# Fitting a Minibinder to the Strand and Helix of a SUMO Protein

How do you satisfy an exposed strand edge, a greasy groove and a charged rim all at once? The edge offers backbone hydrogen bonds, the groove offers nonpolar surface to bury, and the rim is already comfortable in water. That is the problem posed by small ubiquitin-related modifier 3-like from Rhopalosiphum.

Here is the target: MIFHTSKMAENKGDAHEIKITVNVLGIDNNIIQFSIKKHCHLQKLMDAYYIRSGLDEASITFQIDGKRIHGINTLQDVGIKNNDTIEVYQQQFGGGLYLNYY

And here is our starting 94-residue minibinder: GRARTFLRLLRAMREADEPEGLARVVRRAYRELRRVDSAEAKAVAREFRELDRRARGMTLAEFKREVRPIMRKLVPLALAENARDGVSIIRSNQ

A model of the two together, with the target as the first chain:
């Protein structure tokens, strides 16, 4: 065990980046569960959600504990923990809501 | 990255308001997908190419109906590209 250096020079242990499980509760009450690294930008999780759901990024916002979260932040910046739930809300804009299912 | 490129292609296909505009997006999708080193991506690229060849004379409505099943195949390719960036879907409640 100790034979694994604490130093990052070999990077064997550093490939260990901790992934956490995050739930995304959609406006349809469906949950999509993601595995994502804590230092990853939320944009990656949001993009995966847009791709899977077919929803336009202009049509929704993401919140945790009632606070809007943004793609530029990492999960760590926001303090998202394993098994936390991110909630999706419709974004109000002129002319209505766009839903882009395939 | 490539995942965002595929996301933007999917959006452009949905939002196209003219057959010529949709054809341009379909050709762009072909060019992007043929560059992916996977048999699945190349198969989808061929479907876009074949649609582009036969789309001459289609109305926008017809063209969108024809492109939709191919777009569905692009979705998992886009998710696979996104997963290479350290995010993956474990489970859907549906």
């Amino acid at each position: 065990m100790i034979f694994h250096t604490s130093k990052m020079a070999e990077n064997k242990g550093d490939a260990h980046e901790i992934k956490i499980t995050v739930n995304v509760l959609g406006i349809d009450n469906n949950i999509i569960q993601f595995s994502i690294k804590k230092h990853c930008h939320l944009q990656k999780l949001m993009d995966a959600y847009y791709i899977r759901s077919g929803l336009d990024e202009a049509s929704i916002t993401f919140q945790i504990d009632g606070k809007r979260i943004h793609g530029i932040n990492t999960l760590q910046d926001v303090g998202i923990k394993n098994n936390d739930t991110i909630e999706v809300y419709q974004q109000q804009f002129g002319g209505g809501l766009y839903l882009n299912y395939y | 990255g490539r995942a965002r490129t595929f996301l933007r292609l999917l959006r452009a296909m949905r939002e196209a308001d003219e057959p010529e505009g949709l054809a341009r997006v379909v050709r762009r999708a072909y060019r992007e997908l043929r560059r992916v080193d996977s048999a699945e991506a190349k198969a989808v690229a061929r479907e876009f190419r074949e649609l582009d060849r036969r789309a001459r004379g289609m109305t926008l409505a017809e063209f969108k109906r024809e492109v939709r099943p191919i777009m569905r195949k692009l979705v998992p390719l886009a998710l696979a590209e996104n997963a290479r960036d350290g995010v993956s879907i474990i489970r859907s409640n549906q």

Every structure and every verdict on binding that follows comes from computation, not experiment. Each step changes the binder and is compared with the working design, the best so far.

## V75W and S92W

Binder V75 grazes target I51, while S92 hydrogen-bonds to target R52. With tryptophan at both, the variant underperforms in silico. W75 rests on target I51 and N100, and W92 on I32 and R52, but binder L79 leaves target A48. Perhaps the added bulk unsettles neighbouring packing.

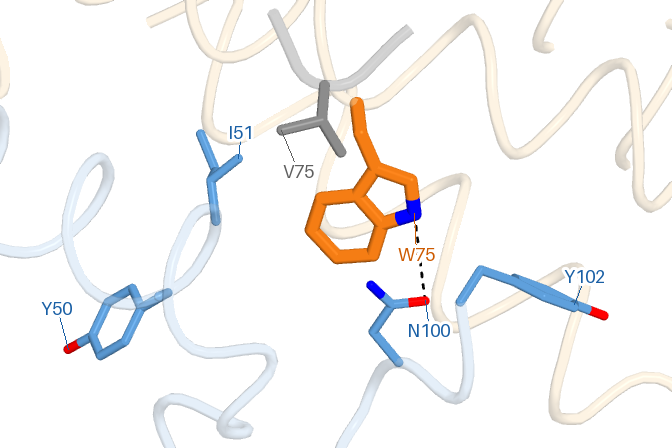
V75W beside target I51 and N100, with the old side chain gray, the new one orange and target residues blue. These views use one predicted model apiece and draw its polar contacts as dashes; the description keeps to bonds found in a majority of the models.

## R14Q, A78Q and S92M

Binder R14 brushes target G54, A78 lies against I51, and S92 bonds to R52. These substitutions are predicted to be beneficial together, giving a new working design. Q14 meets target L99 and bonds to the N100 backbone, Q78 keeps I51, and M92 covers I32 and R52. Binder L10 and R68 also reach target Y101, so engaging the target's tail may explain the gain.

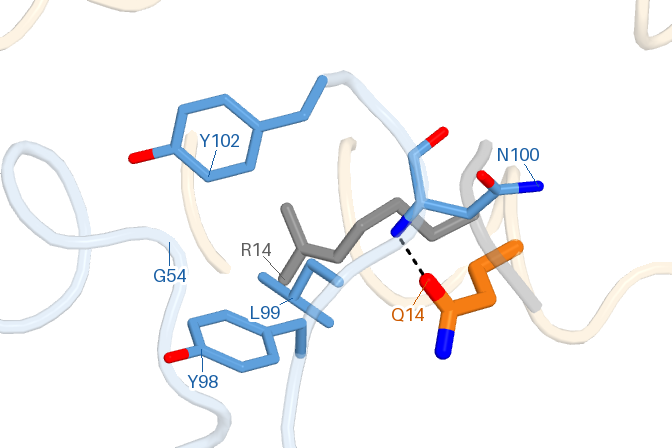
R14Q near target G54, L99 and N100.

## S88A and M92S

Binder S88 pairs with target S35, backbone to backbone, and M92 leans on I32 and R52. The variant outperforms the working design in silico and replaces it. A88 keeps the pairing, S92 recovers its bond to target R52, and binder F6 meets I51, though a few other contacts lapse. The restored bond may help, but neither substitution is tested alone.

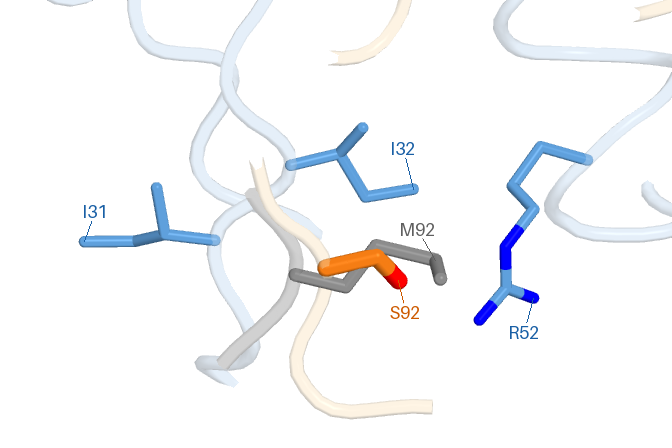
M92S beside target I31, I32 and R52.

## F6W, Q14E and Q94T

Binder F6 touches target I51, Q14 holds L99 and N100, and the Q94 backbone bonds to R52. This trio is predicted to be strongly deleterious. No reliable binding arrangement emerges, so contacts cannot tell us why.

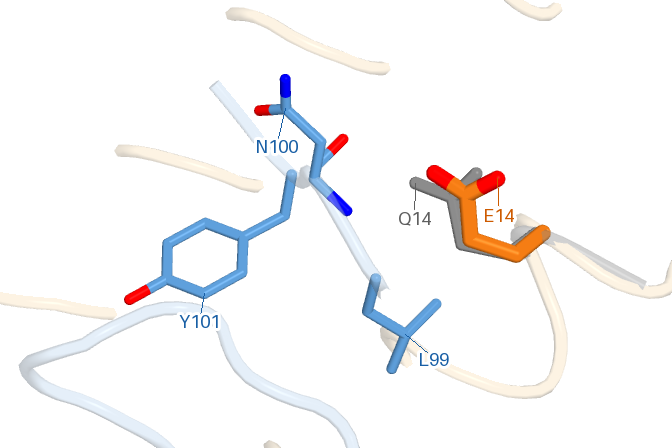
Q14E laid onto the earlier design's pose, near target L99, N100 and Y101.

## A88P and I90F

On the binder's strand, A88 pairs with target S35, while I90 pairs with Q33 and covers Q33 through S35. In silico, the variant underperforms badly and has no dependable placement. Proline lacks an amide hydrogen and could disrupt strand pairing, although the larger phenylalanine may contribute.

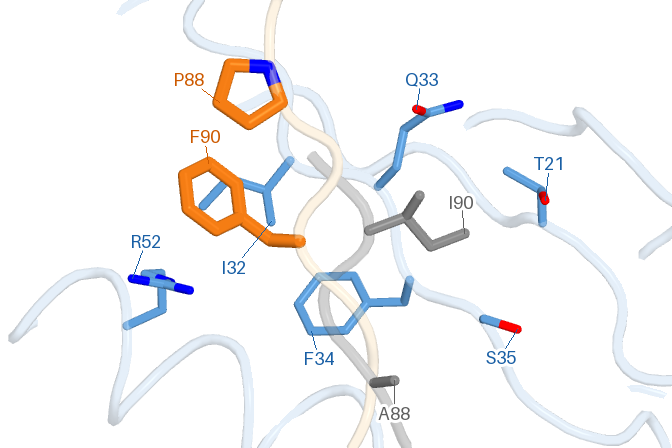
I90F and A88P along target Q33, F34 and S35.

## Q14F and A88Q

Binder Q14 contacts target L99 and the N100 backbone, and A88 pairs with S35. The predicted effect is severely deleterious, leaving the complex uncertain. Phenylalanine cannot make glutamine's hydrogen bond, but we cannot separate that from the change at 88.

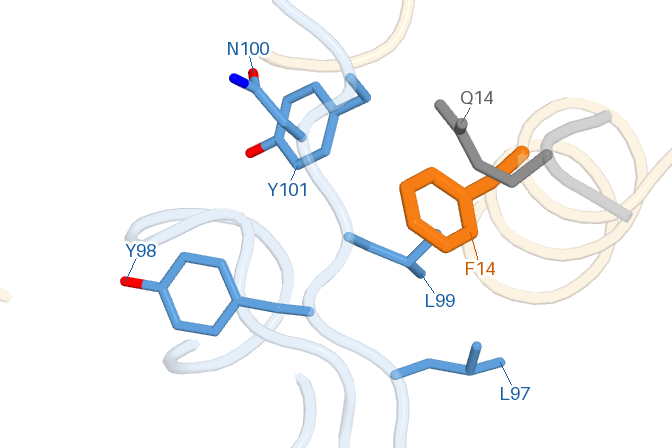
Q14F overlaid on the earlier design's pose, near target L99, N100 and Y101.

## R4E and Q14R

Binder R4 forms salt bridges with target D47 and E57, while Q14 holds L99 and N100. This pair underperforms by a wide margin in silico. Placing glutamate near two acids might be costly, but without a trustworthy model the cause stays open.

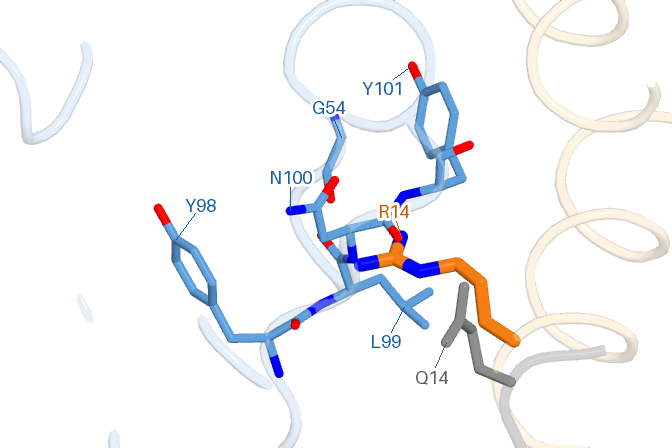
Q14R placed on the earlier design's pose, near target G54, N100 and Y101.

## R68K and R91D

Binder R68 lies on target Y101, and R91 pairs with the Q33 backbone. These substitutions are predicted to be deleterious. K68 keeps target Y101 and bonds to N100, but D91 loses steady contact and binder S92 releases R52. A loosened strand end probably outweighs the new bond.

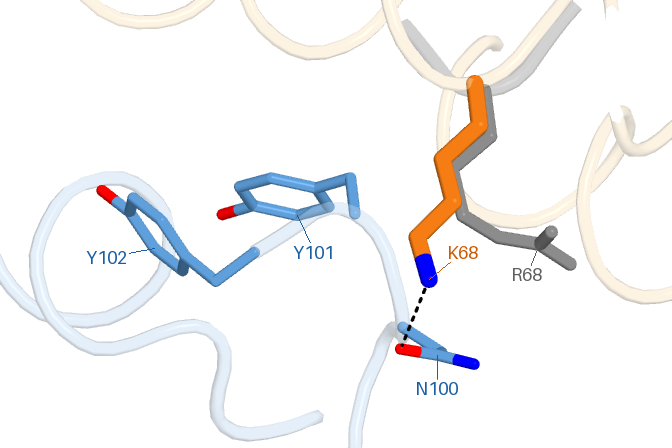
R68K beside target N100, Y101 and Y102.

## R11E and A88M

Binder R11 makes a salt bridge with target D56, and A88 pairs with S35. The variant greatly underperforms in silico, with no credible docking. Repulsion between E11 and target D56 is plausible, though methionine's bulk could also matter.

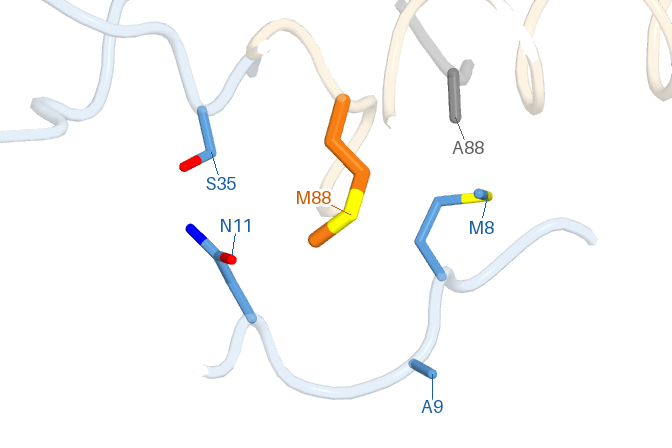
A88M near target M8, A9, N11 and S35.

## L10M and R72Y

Binder L10 and R72 both press against target Y101. Changing them is predicted to be highly deleterious. Packing around that ring may be sensitive to shape, but the modelled complex is too uncertain to show it.

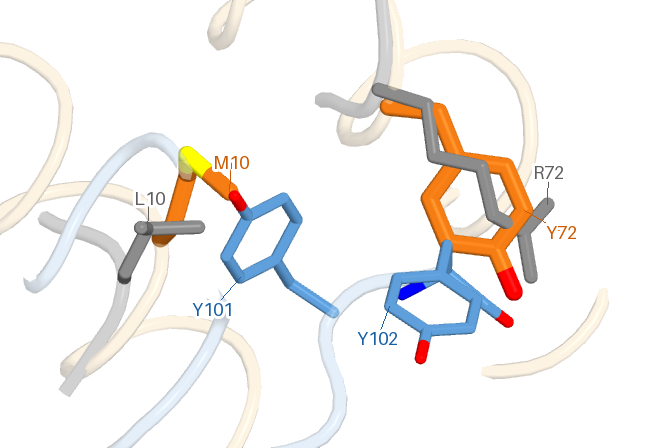
R72Y and L10M superimposed on the earlier design's pose, beside target Y101 and Y102.

## G1S and Q14R

Binder G1 has no lasting target contact, and Q14 still holds target L99 and N100. This variant outperforms in silico and becomes our working design. S1 stays off the interface, while R14 bonds to the target G54 backbone, forms a salt bridge with D56 and lies against Y101. Arginine's reach and charge seem suited to this acidic rim, although S1 may contribute.

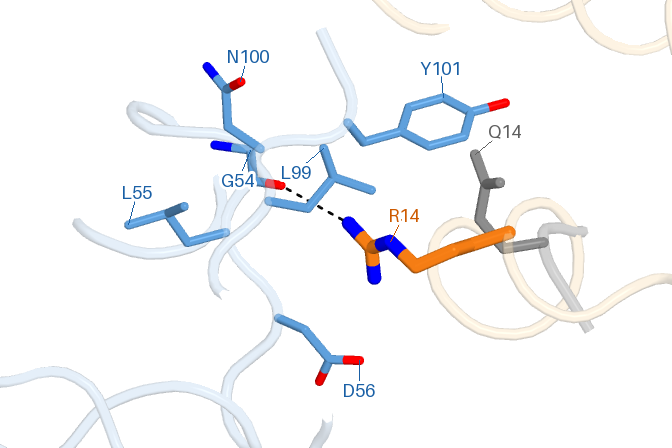
Q14R among target G54, D56 and Y101.

## R4E and A88S

Again, binder R4 bridges target D47 and E57, and A88 pairs with S35. The pair is predicted to be roughly neutral, and the working design stays. E4 loses steady contact, S88 keeps the pairing, and binder M71 gains target Y101. Those salt bridges therefore appear dispensable, at least in this background.

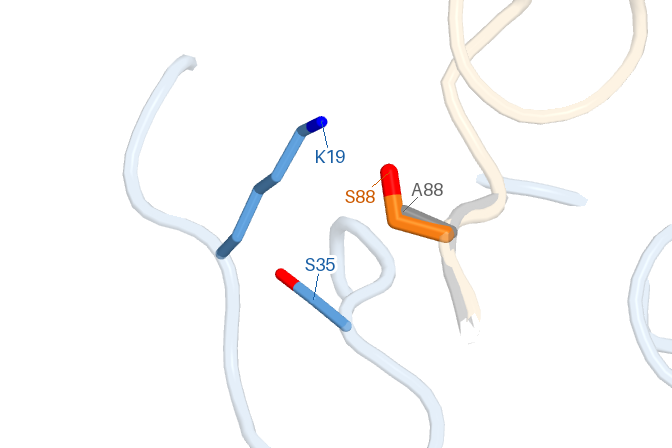
A88S beside target K19 and S35.

## R4E, N82A and I90V

Binder R4 holds target D47 and E57, N82 skims A48 and I51, and I90 spans Q33 through S35. Here the variant underperforms sharply in silico. E4 and A82 make no steady contact, and V90 retains its backbone pairing but packs only against target S35. Binder F6 and Q78 lose target I51, and L7 loses Y50, although V75 gains I51 and L79 gains A48. Thinner packing is a likely cause.

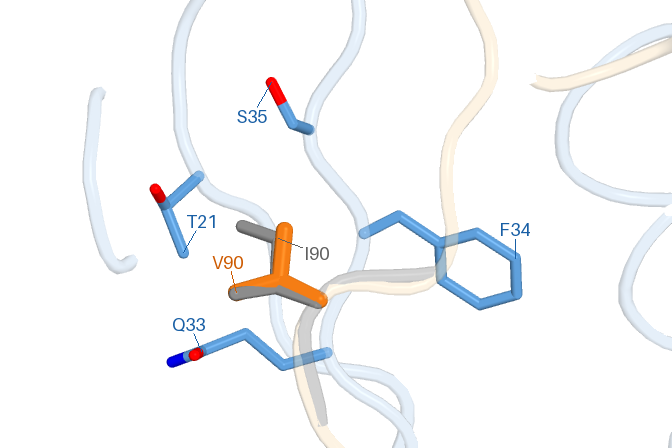
I90V against target T21, Q33, F34 and S35.

## V75L and I89F

Binder V75 touches target Y102, while I89 sits in the groove against I32, F34 and R52. Enlarging both is predicted to be strongly deleterious, and no convincing complex results. Crowding seems possible at either position.

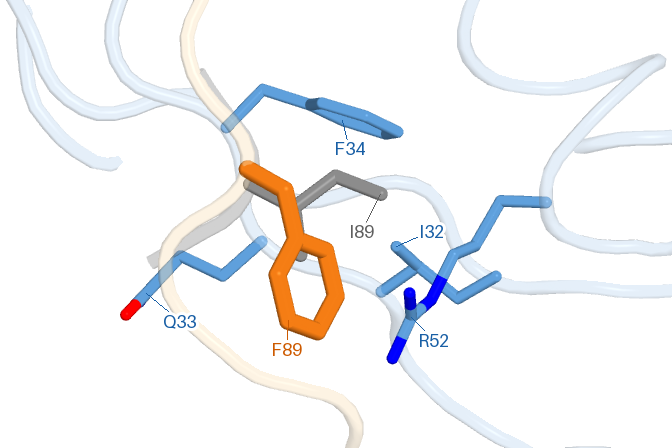
I89F beside target I32, F34 and R52.

## R11K, M13E and N93M

Binder R11 bridges target D56, M13 just reaches Y101, and N93 brushes N30 and I31. In silico, the combination underperforms. K11 keeps the bridge, E13 has no steady contact, and M93 pairs with target I31 and touches Q33. However, binder R14 loses its bonds to G54 and D56, and F6 leaves I51, which may cost more than the strand gains.

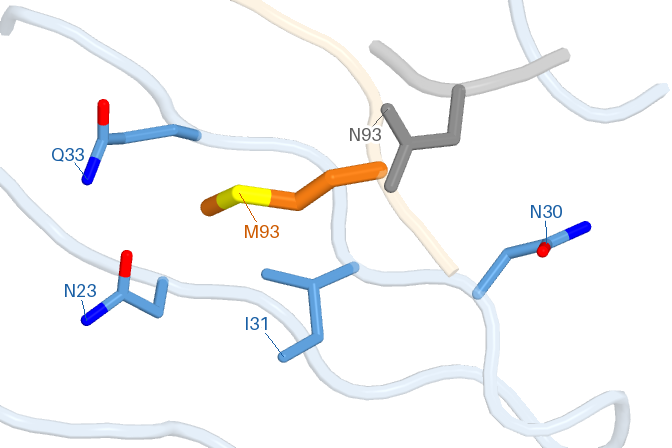
N93M near target N30, I31 and Q33.

## R4P and D85N

Binder R4 engages target D47 and E57, and the D85 backbone bonds to K44. The predicted effect is severely deleterious, with the binder's placement unresolved. Proline might distort the first helix, but we cannot exclude an effect of neutralizing D85.

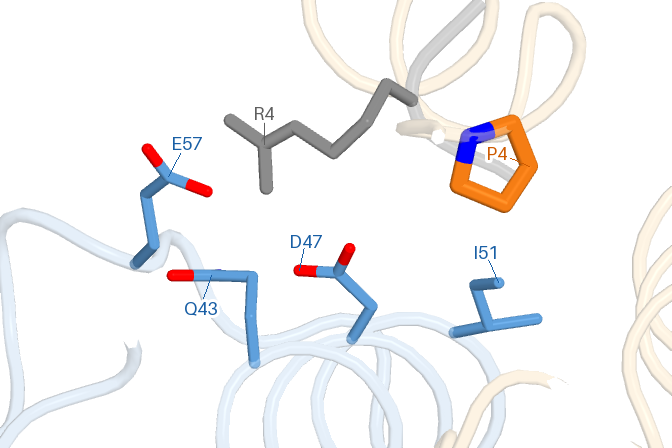
R4P laid onto the earlier design's pose, near target Q43, D47 and E57.

## R68A, R72W and L79Q

Binder R68 bonds to the target Y101 backbone and touches both Y101 and Y102. R72 grazes target Y102, and L79 covers I51 and R52. The variant underperforms heavily in silico and yields no reliable complex. Shortening R68 and making L79 polar could weaken two patches at once.

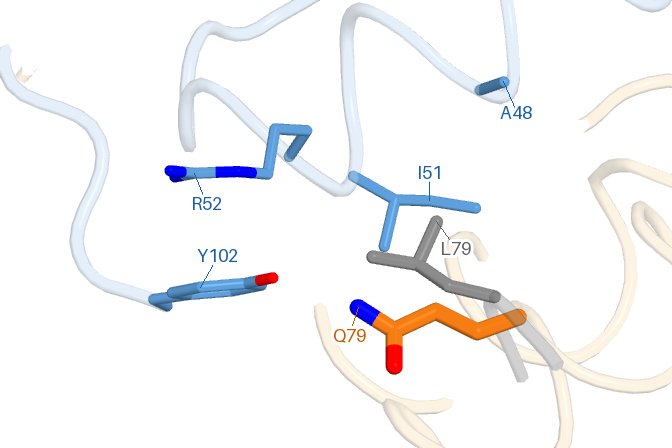
L79Q among target A48, I51, R52 and Y102.

## What this target wants

The best design comes from the G1S and Q14R step: SRARTFLRLLRAMREADEPEGLARVVRRAYRELRRVDSAEAKAVAREFRELDRRARGMTLAEFKREVRPIMRKLVPLQLAENARDGVAIIRSNQ

It far outperforms the start in silico, with a confidently modelled interface. Because positions 14 and 92 revert, only G1S, A78Q and S88A remain, and none is tested alone.

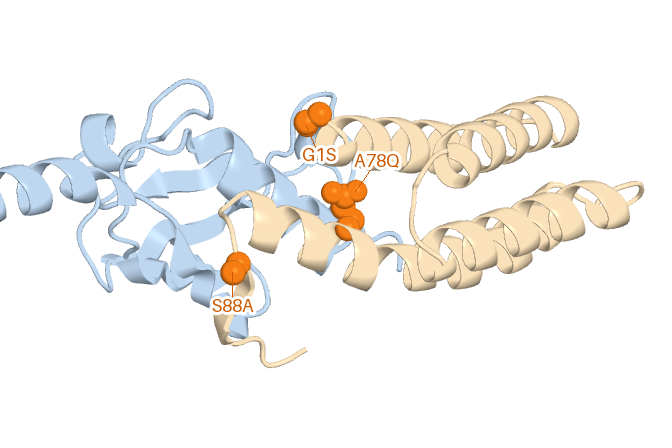
The final complex, with the target pale blue, the binder pale orange and side chains that differ from the start as orange spheres.

So, back to our problem. At the edge, the predictions favor a binder strand, residues 88 to 91, paired with target Q33 and S35. They favor small alanine or serine at 88, isoleucines at 89 and 90, and a serine at 92 that bonds to target R52.

Around the groove, they favor moderate nonpolar side chains: binder V87 against target F34 and I36, and F6, L7 and L79 around target I51, joined by Q78. Binder L10, R68 and V75 cover the target's terminal tyrosines. On the rim, they favor arginines at 11 and 14 facing target D56, while the salt bridges from position 4 seem negotiable.

What do they suggest avoiding? Prolines at 4 and 88, extra bulk at 75 or 88 through 90, and acids at 11, 14 or 91. Each warning comes from combined substitutions, so treat it as a hypothesis to test.